# Design review: an antibody Fv against dihydroorotase

## The starting complex

The target was a dihydroorotase from Gemmatimonadota, possibly a single domain of it, and the binder was a 239-residue antibody Fv. All structures and binding effects described here were computed rather than measured.

Target sequence: MTTTVRVFVNGRGLDAPAGGTALDAVSVHSSADAAAVHEGRLLVTDSRGLPVPADTPLFNGALFRLIPNRERDAADPATQFDS

Starting design: VH: QVQLVQSGAEVKKPGSSVKVSCKASGGTFSYYYVGWVRQAPGQGLEWVGSVSQFLGKANYARKFQGRVTITADKSSNIAYMELTSLRFEDTAVYYCARFVSYSKAFLSEERRDQIGVWGQGTTVTVSS VL: QSALTQPPSASGSPGQSVTISCTGTYNNIGNRKYVSWYQQHAGKVPKLMIFEDSERPSGVPDRFSGSKSGNTASLTVSGLQAEDEADYYCSSRASDRISRVFGGGTKLTVL

Backbone model:
């Protein structure tokens, strides 16, 4: 059993946890980008540019790119605990 | 299949603290926010705050900022809400719930029945 | 006061349709903020009926439908049944895409 798999995020190779997901790979790539994916501001796409769920299982050689979530734009002024 | 099981009812004095637990059974908090919502007797639903186990980051409603701490323990699959400096108006049922910010980014269509899982609620009574 | 305005009550006879409104602002509904709807029977936990404006979780009958136009979200209950008598809450998320805000609730009575 290996503890890591080799994957690519935005063209950069990295080692992510075996049994992890696309979100875990994005977290290794950039904690800020992982937060954006988790919050729905970025989407994860596969090697063909098609969106995939952030919980997509990893495998060696998996390729991901991050794109803005244009359907749910975060254009509102930054506010916390808006009601 | 997934259940959120909360700790039992609490009776507390004004000025004290309460810590409510929420354990996922038959599932996990991974990829979910754990939100806390309360309901005072005869009143509506009120957002308290949430935590992301993945990010180790919590957010609190302005009303509770400074009095509430919401945490999640990844290894035990338990989330906690602690409310301090209790007042009589904090008497309420406190619910935990799992949610995602954008299901199309996180869930395949077949996993959509895993949305909307709530705990059974924990009654907190603040009485002298 | 709640940032989302719902009528305090609504009613209909069995078999009829009832629509419950939830009015907010551009910043909490109209600017692509997802709306959810919850049903709560007396003494019970809230149950998610609609999420992401119009999606139904598995097990929710298709007579419950959600829609949104401008700053107003709507829950429509068609083919009204006695068990639909409950409190209904709308909810939206804040600009941080995480925090929630709830409407004040609507008591639906089946006549």
């Amino acid at each position: 059993m290996t503890t890591t798999v080799r994957v690519f995020v935005n063209g950069r190779g990295l080692d992510a946890p075996a049994g992890g997901t696309a979100l875990d790979a994005v977290s290794v790539h950039s904690s800020a980008d992982a937060a954006a994916v988790h919050e729905g501001r970025l989407l994860v796409t596969d090697s063909r540019g098609l969106p995939v769920p952030a919980d997509t299982p990893l495998f060696n050689g998996a390729l991901f790119r991050l794109i803005p979530n244009r359907e749910r734009d975060a254009a509102d002024p930054a506010t916390q605990f808006d009601s | 299949q997934v259940q959120l099981v909360q700790s039992g009812a609490e009776v507390k004095k004004p000025g004290s603290s309460v810590k409510v637990s929420c354990k996922a059974s038959g599932g996990t908090f991974s990829y979910y926010y754990v939100g806390w919502v309360r309901q005072a007797p005869g009143q509506g639903l009120e957002w308290v705050g949430s935590v992301s186990q993945f990010l180790g980051k919590a957010n609190y409603a302005r009303k509770f900022q400074g009095r509430v701490t919401i945490t999640a323990d990844k290894s035990s699959n338990i989330a906690y809400m602690e409310l301090t400096s209790l007042r009589f108006e904090d008497t309420a049922v406190y619910y935990c719930a799992r949610f995602v910010s954008y299901s199309k980014a996180f869930l395949s269509e077949e996993r959509r029945d895993q949305i909307g899982v709530w705990g059974q609620g924990t009654t907190v009574t603040v009485s002298s | 006061q709640s940032a989302l305005t719902q009528p305090p009550s609504a009613s209909g006879s069995p078999g009829q349709s009832v629509t419950i409104s939830c009015t907010g602002t551009y910043n909490n509904i109209g600017n692509r903020k997802y709306v959810s709807w919850y049903q709560q029977h007396a003494g019970k936990v809230p149950k998610l009926m609609i999420f992401e404006d119009s999606e139904r979780p598995s097990g929710v009958p298709d007579r419950f439908s959600g829609s949104k136009s401008g700053n107003t979200a709507s829950l429509t209950v068609s083919g009204l049944q006695a068990e639909d008598e409950a409190d209904y809450y709308c909810s939206s998320r804040a600009s941080d895409r995480i925090s929630r805000v709830f409407g004040g609730g609507t008591k639906l009575t089946v006549l």

Numbering runs sequentially along each chain and follows no antibody scheme.

The heavy chain supplied most of the starting interface. Its CDR-H1 and CDR-H2 loops lay against target Thr21 and the helical residues Leu23, Ala34, Ala35 and His38. CDR-H3 reached target Glu39, Leu43 and Ala54 and formed salt bridges with Asp55 and Glu71. The light chain sat mainly beside the charged target stretch from Arg72 to Asp76. Each variant was built on and compared with the best design so far, called the template.

## The heavy-chain loops around target Leu23, His38 and Ala54

The first mutation was heavy-chain Tyr31Phe in CDR-H1, where the tyrosine hydrogen-bonded to target Thr21 and packed against Thr21, Leu23 and Asp55. The variant's predicted affinity rose above the starting design's, and it became the template. Phenylalanine kept all the packing without the hydrogen bond, suggesting that the ring mattered more than the hydroxyl. A like-charge encounter between light-chain Arg93 and target Arg72 also disappeared.

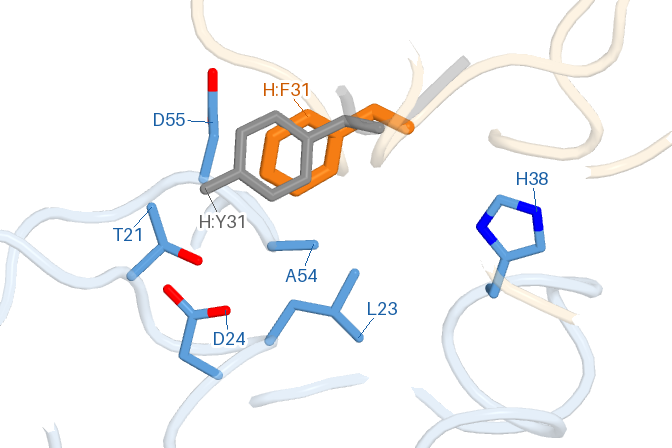
Heavy-chain Tyr31Phe near target Thr21, Leu23 and Asp55, with the old side chain gray, the new one orange and target residues blue. The close-ups each come from a single predicted structure, whose polar contacts are dashed; some don't hold up in repeat predictions, and the text doesn't count them.

Heavy-chain Ser52His replaced a CDR-H2 serine that hydrogen-bonded to target His38. It made predicted binding far weaker and was dropped. The complex could not be placed reliably, perhaps because an imidazole ring was too large for the serine's space.

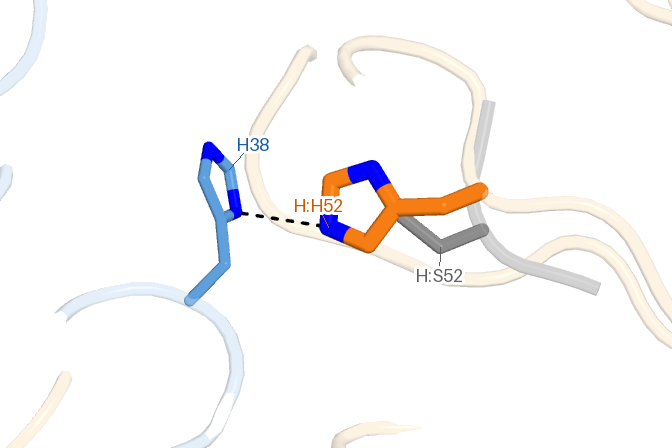
Heavy-chain Ser52His beside target His38.

Heavy-chain Phe106Thr altered a CDR-H3 residue whose backbone hydrogen-bonded to that of target Ala54. Relative to the template, it weakened the modelled association and was not kept. The backbone bond survived, but heavy-chain Ser101 lost its hydrogen bond to the target His38 backbone. The β-branched threonine may have suited the loop's shape poorly.

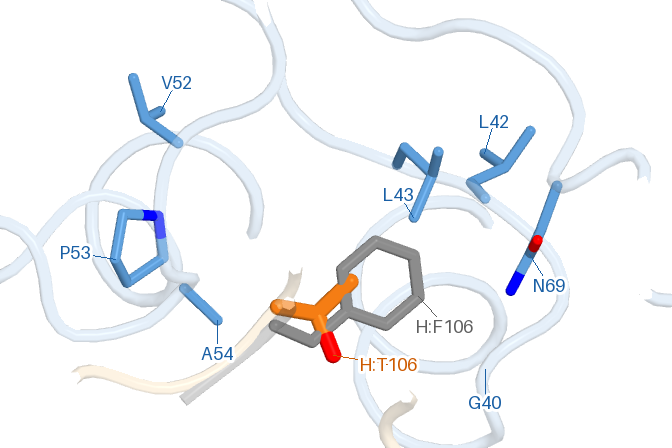
Heavy-chain Phe106Thr near target Leu43, Pro53 and Ala54.

Heavy-chain Phe31Asn + light-chain Ala94Val changed the ring resting on target Thr21, Leu23 and Asp55, plus a CDR-L3 residue with no stable contact. The pair lowered predicted binding and was set aside. Asn31 packed only against Leu23, while Val94 stayed off the target. CDR-H3 gained contacts with target Leu23, Ala54 and Glu71, but heavy-chain Ser108 and Arg111 lost a hydrogen bond and packing, respectively, with Asp55. This variant could not separate the two mutations' effects.

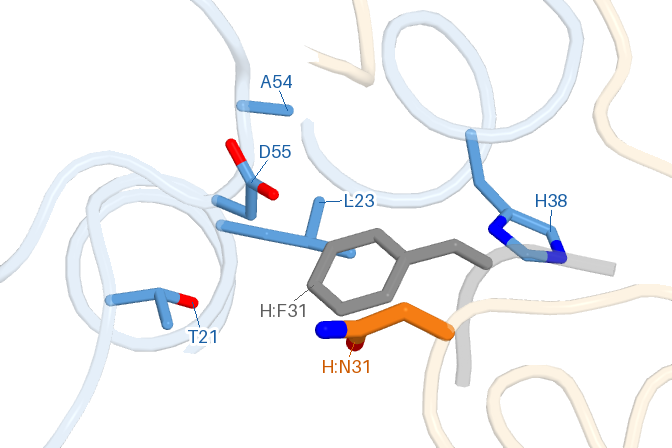
Heavy-chain Phe31Asn near target Thr21, Leu23 and Asp55.

Heavy-chain Tyr32His + Leu107Gln replaced a CDR-H1 residue that grazed target His38 and a CDR-H3 residue that grazed Pro53 and Asp55. In silico, affinity fell sharply, so the template stood. No dependable binding arrangement emerged. Such light contacts did not explain the loss, though either original residue may have supported its loop.

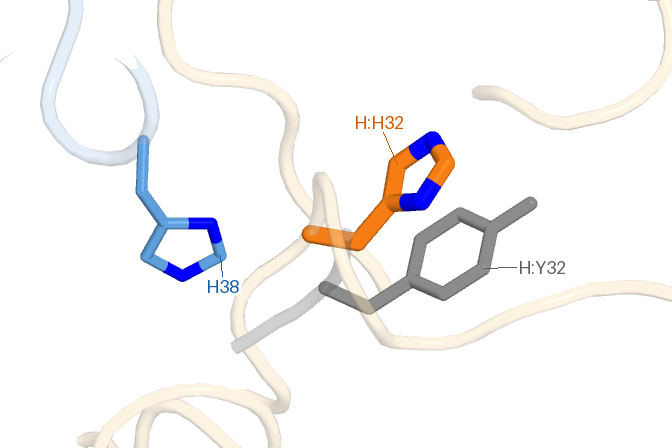
Heavy-chain Tyr32His beside target His38.

Heavy-chain Ser52Asp + Phe54Tyr changed both the hydrogen bond partner of target His38 and the CDR-H2 ring packed against Leu23, Ala34 and His38. The variant's predicted hold on the target was far weaker than the template's, and it was discarded. Its position on the target was uncertain. Burying a carboxylate or a hydroxyl here could have been costly, but neither was tested alone.

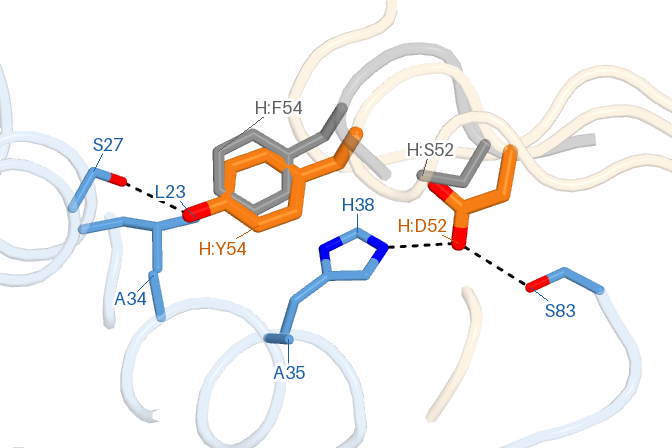
Heavy-chain Ser52Asp + Phe54Tyr near target Leu23, Ala34, Ala35 and His38.

Heavy-chain Phe31Asn was then tested alone, again removing the ring from target Thr21, Leu23 and Asp55. Its predicted affinity sank below the template's, and Phe31 stayed. The binder shifted, leaving asparagine just brushing Leu23 and His38. The CDR-H3 gains seen in the earlier pair recurred but evidently did not compensate. A small polar side chain apparently could not cover this patch as either aromatic residue had.

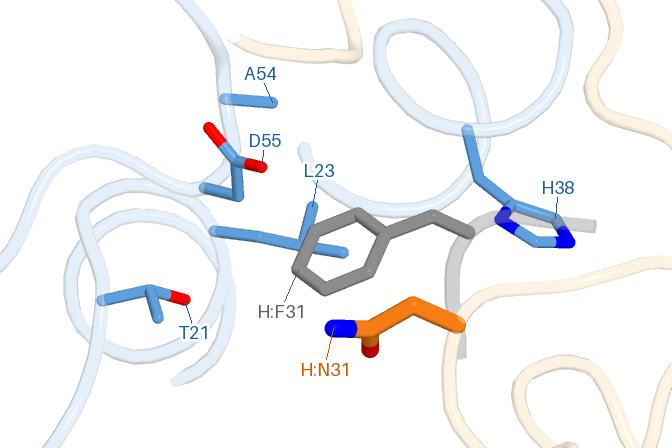
Heavy-chain Phe31Asn near target Thr21, Leu23, His38 and Asp55.

Heavy-chain Ser30Arg + Phe106Gly changed a CDR-H1 serine in slight contact with target His38 and the residue backbone-bonded to Ala54. The pair made predicted binding far stronger and became the template. Arg30 formed a salt bridge with target Asp24, and Gly106 kept the backbone bond. The binder shifted, with heavy-chain Tyr102 hydrogen-bonding to His38, Ala105 packing on Pro51 and Leu107 on Asp55. Heavy-chain Ser101 lost its bond to the His38 backbone, as with Phe106Thr, so that bond seemed dispensable. The new charge pair and glycine's flexibility may both have helped, but their shares were unresolved.

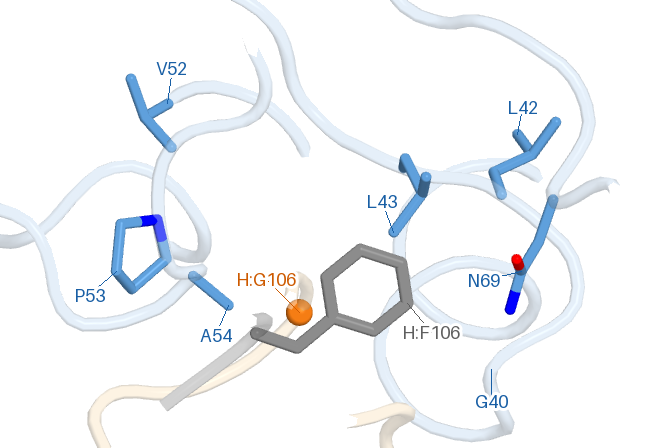
Heavy-chain Phe106Gly near target Leu43, Pro53 and Ala54.

Heavy-chain Ser52Pro revisited the serine hydrogen-bonded to target His38. Relative to the template, it greatly weakened the predicted association and was dropped. No reliable pose was found. Like histidine and aspartate, proline lacks the small hydroxyl that seemed to fit here, and it may also have distorted CDR-H2.

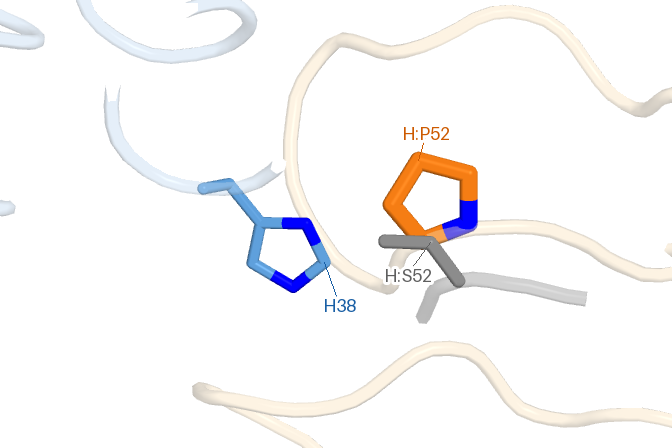
Heavy-chain Ser52Pro beside target His38.

## The light chain and the target's charged stretch

Light-chain Tyr26Lys replaced a CDR-L1 residue that only skimmed target Ala74. It kept predicted binding about steady and was not adopted. Lysine made no lasting contact, consistent with a peripheral position.

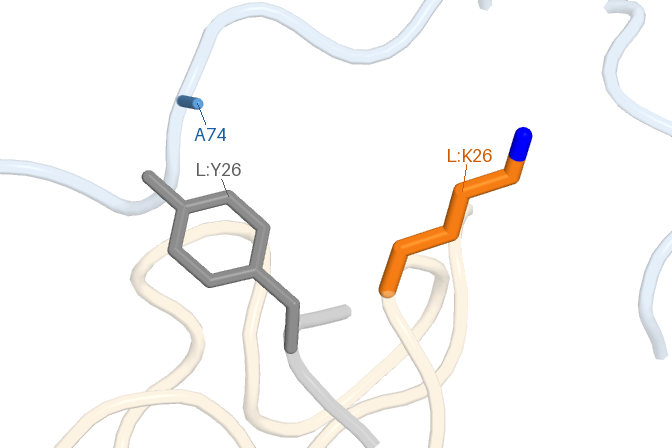
Light-chain Tyr26Lys beside target Ala74.

In light-chain Arg32Lys + Ile98Val, the CDR-L1 arginine had hydrogen-bonded to the target Arg70 backbone and packed on Glu71, while the CDR-L3 isoleucine had packed on Glu39. In silico, the pair lowered affinity, and the template remained. Lysine preserved both of arginine's contacts, but the shorter valine lost Glu39, and light-chain Tyr34 lost its hydrogen bond to Glu71. Reduced packing was a plausible cause, though it was not isolated.

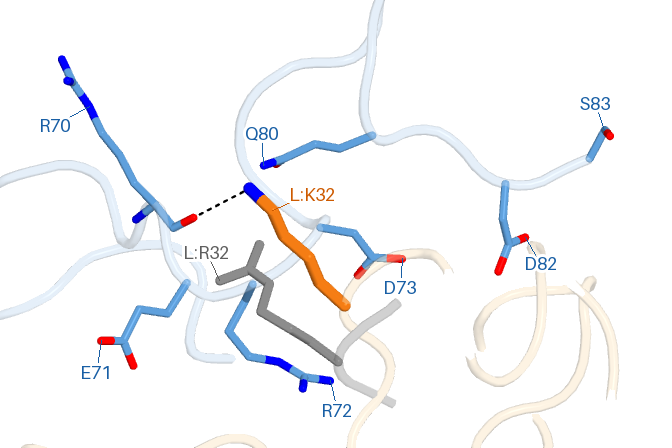
Light-chain Arg32Lys near target Arg70, Glu71, Arg72 and Asp73.

## The central loops and their neighbours

Heavy-chain Val100Ser + Arg111Leu changed two CDR-H3 residues. The valine had no regular target contact, while the arginine both packed against and salt-bridged to target Asp55. The modelled bond with the target was stronger than in the template, which this variant replaced. Ser100 made no stable contact, and Leu111 kept the packing without the charge. Heavy-chain Phe31 gained packing on target Ala54 and Ser108 on Pro53, while Leu107 left Asp55. A closer fit may have outweighed the lost salt bridge, though neither mutation could be credited alone.

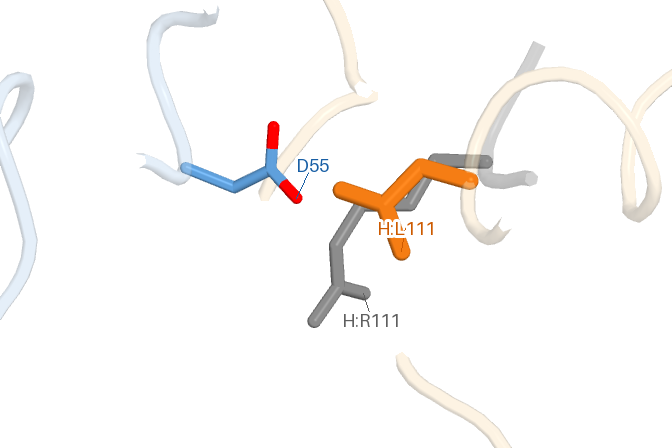
Heavy-chain Arg111Leu beside target Asp55.

Heavy-chain Phe54Ile + Ser103Tyr replaced the ring on target Leu23, Ala34 and His38 and a CDR-H3 serine lightly touching Leu43, Asn69 and Glu71. The variant's predicted affinity sank far below the template's, and it was discarded. Ile54 reached only Leu23, and Tyr103 packed on Asn69. Heavy-chain Leu55, Ala105 and Ser108 lost packing on target Glu39, Pro51 and Pro53, respectively. Losing the broad ring, adding bulk to CDR-H3, or both may have unseated the loops.

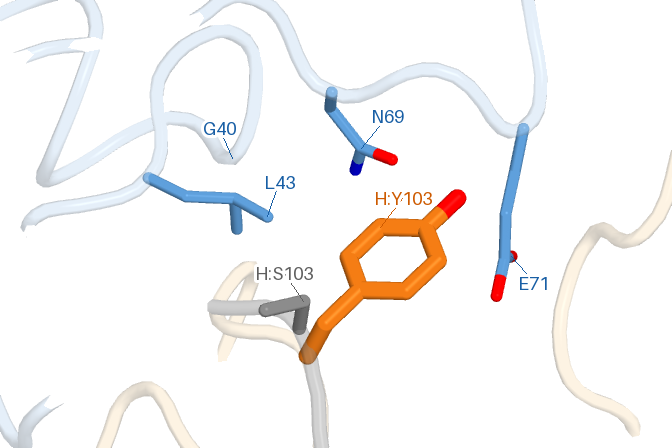
Heavy-chain Ser103Tyr near target Gly40, Leu43, Asn69 and Glu71.

Light-chain Tyr34Asn + Arg93Tyr changed a CDR-L1 tyrosine hydrogen-bonded to target Glu71 and a CDR-L3 arginine without a persistent contact. The pair made predicted binding little different, so the template stayed. Neither new residue engaged the target steadily, and heavy-chain Ala105 lost its packing on Pro51. Light-chain Arg97 moved its salt bridge from target Asp73 to Glu71, possibly making up for the missing hydrogen bond.

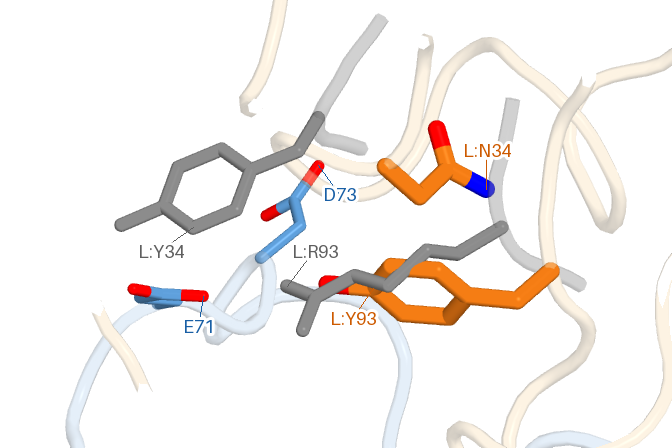
Light-chain Tyr34Asn + Arg93Tyr near target Glu71 and Asp73.

Heavy-chain Ile115Arg + light-chain Asn31Asp altered a CDR-H3 residue with no stable target contact and a CDR-L1 residue grazing target Arg72 and Ala75. Relative to the template, the pair weakened the predicted association and was not kept. Arg115 stayed off the target, Asp31 brushed target Asp76, and heavy-chain Ser108 lost its packing on Pro53. Repulsion between the aspartates or a disturbed CDR-H3 base could have contributed.

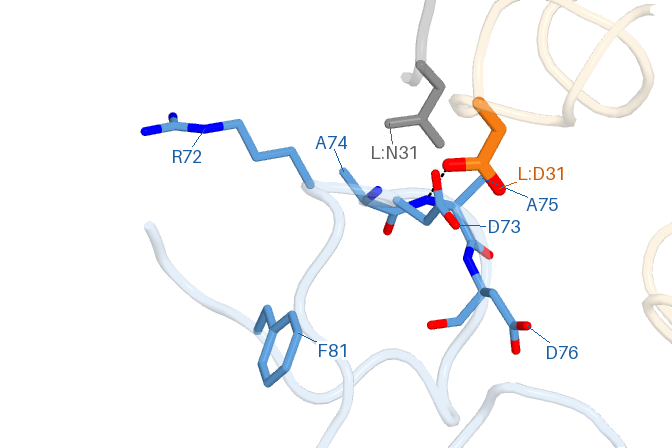
Light-chain Asn31Asp near target Arg72, Ala75 and Asp76.

## The resulting interface

The best design carried heavy-chain Ser30Arg + Tyr31Phe + Val100Ser + Phe106Gly + Arg111Leu, with the light chain unchanged. Its interface was modelled with confidence, and its predicted binding was far stronger than the starting design's.

Final design: VH: QVQLVQSGAEVKKPGSSVKVSCKASGGTFRFYYVGWVRQAPGQGLEWVGSVSQFLGKANYARKFQGRVTITADKSSNIAYMELTSLRFEDTAVYYCARFSSYSKAGLSEELRDQIGVWGQGTTVTVSS VL: QSALTQPPSASGSPGQSVTISCTGTYNNIGNRKYVSWYQQHAGKVPKLMIFEDSERPSGVPDRFSGSKSGNTASLTVSGLQAEDEADYYCSSRASDRISRVFGGGTKLTVL

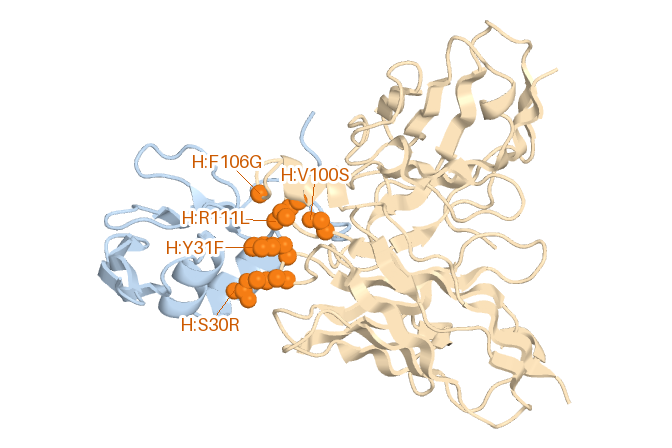
The final complex, with the target pale blue, the binder pale orange and side chains that differ from the start as orange spheres.

The predictions favored aromatic packing around target Leu23, with phenylalanine at heavy-chain 31 and 54. Target His38 was a hub, hydrogen-bonded by heavy-chain Ser52 and Tyr102 and packed by Tyr33, Phe54 and Leu55. Along target Pro51 to Asp55, the favored CDR-H3 offered Ala105 packing, a Gly106 backbone bond, Ser108 hydrogen bonds and Leu111 packing. Positive residues met the surrounding acids: heavy-chain Arg30 with target Asp24, heavy-chain Lys57 with Glu39, and light-chain Arg97 with Asp73. Support for Arg30, Ser100, Gly106 and Leu111 came only from paired mutations.

The predictions argued most strongly against replacing heavy-chain Ser52, and also against asparagine at heavy-chain 31 and threonine at 106. Paired variants counselled caution over changing heavy-chain Tyr32, Phe54 or Leu107, enlarging Ser103, shortening light-chain Ile98, or placing an acid near target Asp76. Light-chain 26, 34 and 93 looked more tolerant, though the changes tried there brought no predicted gain.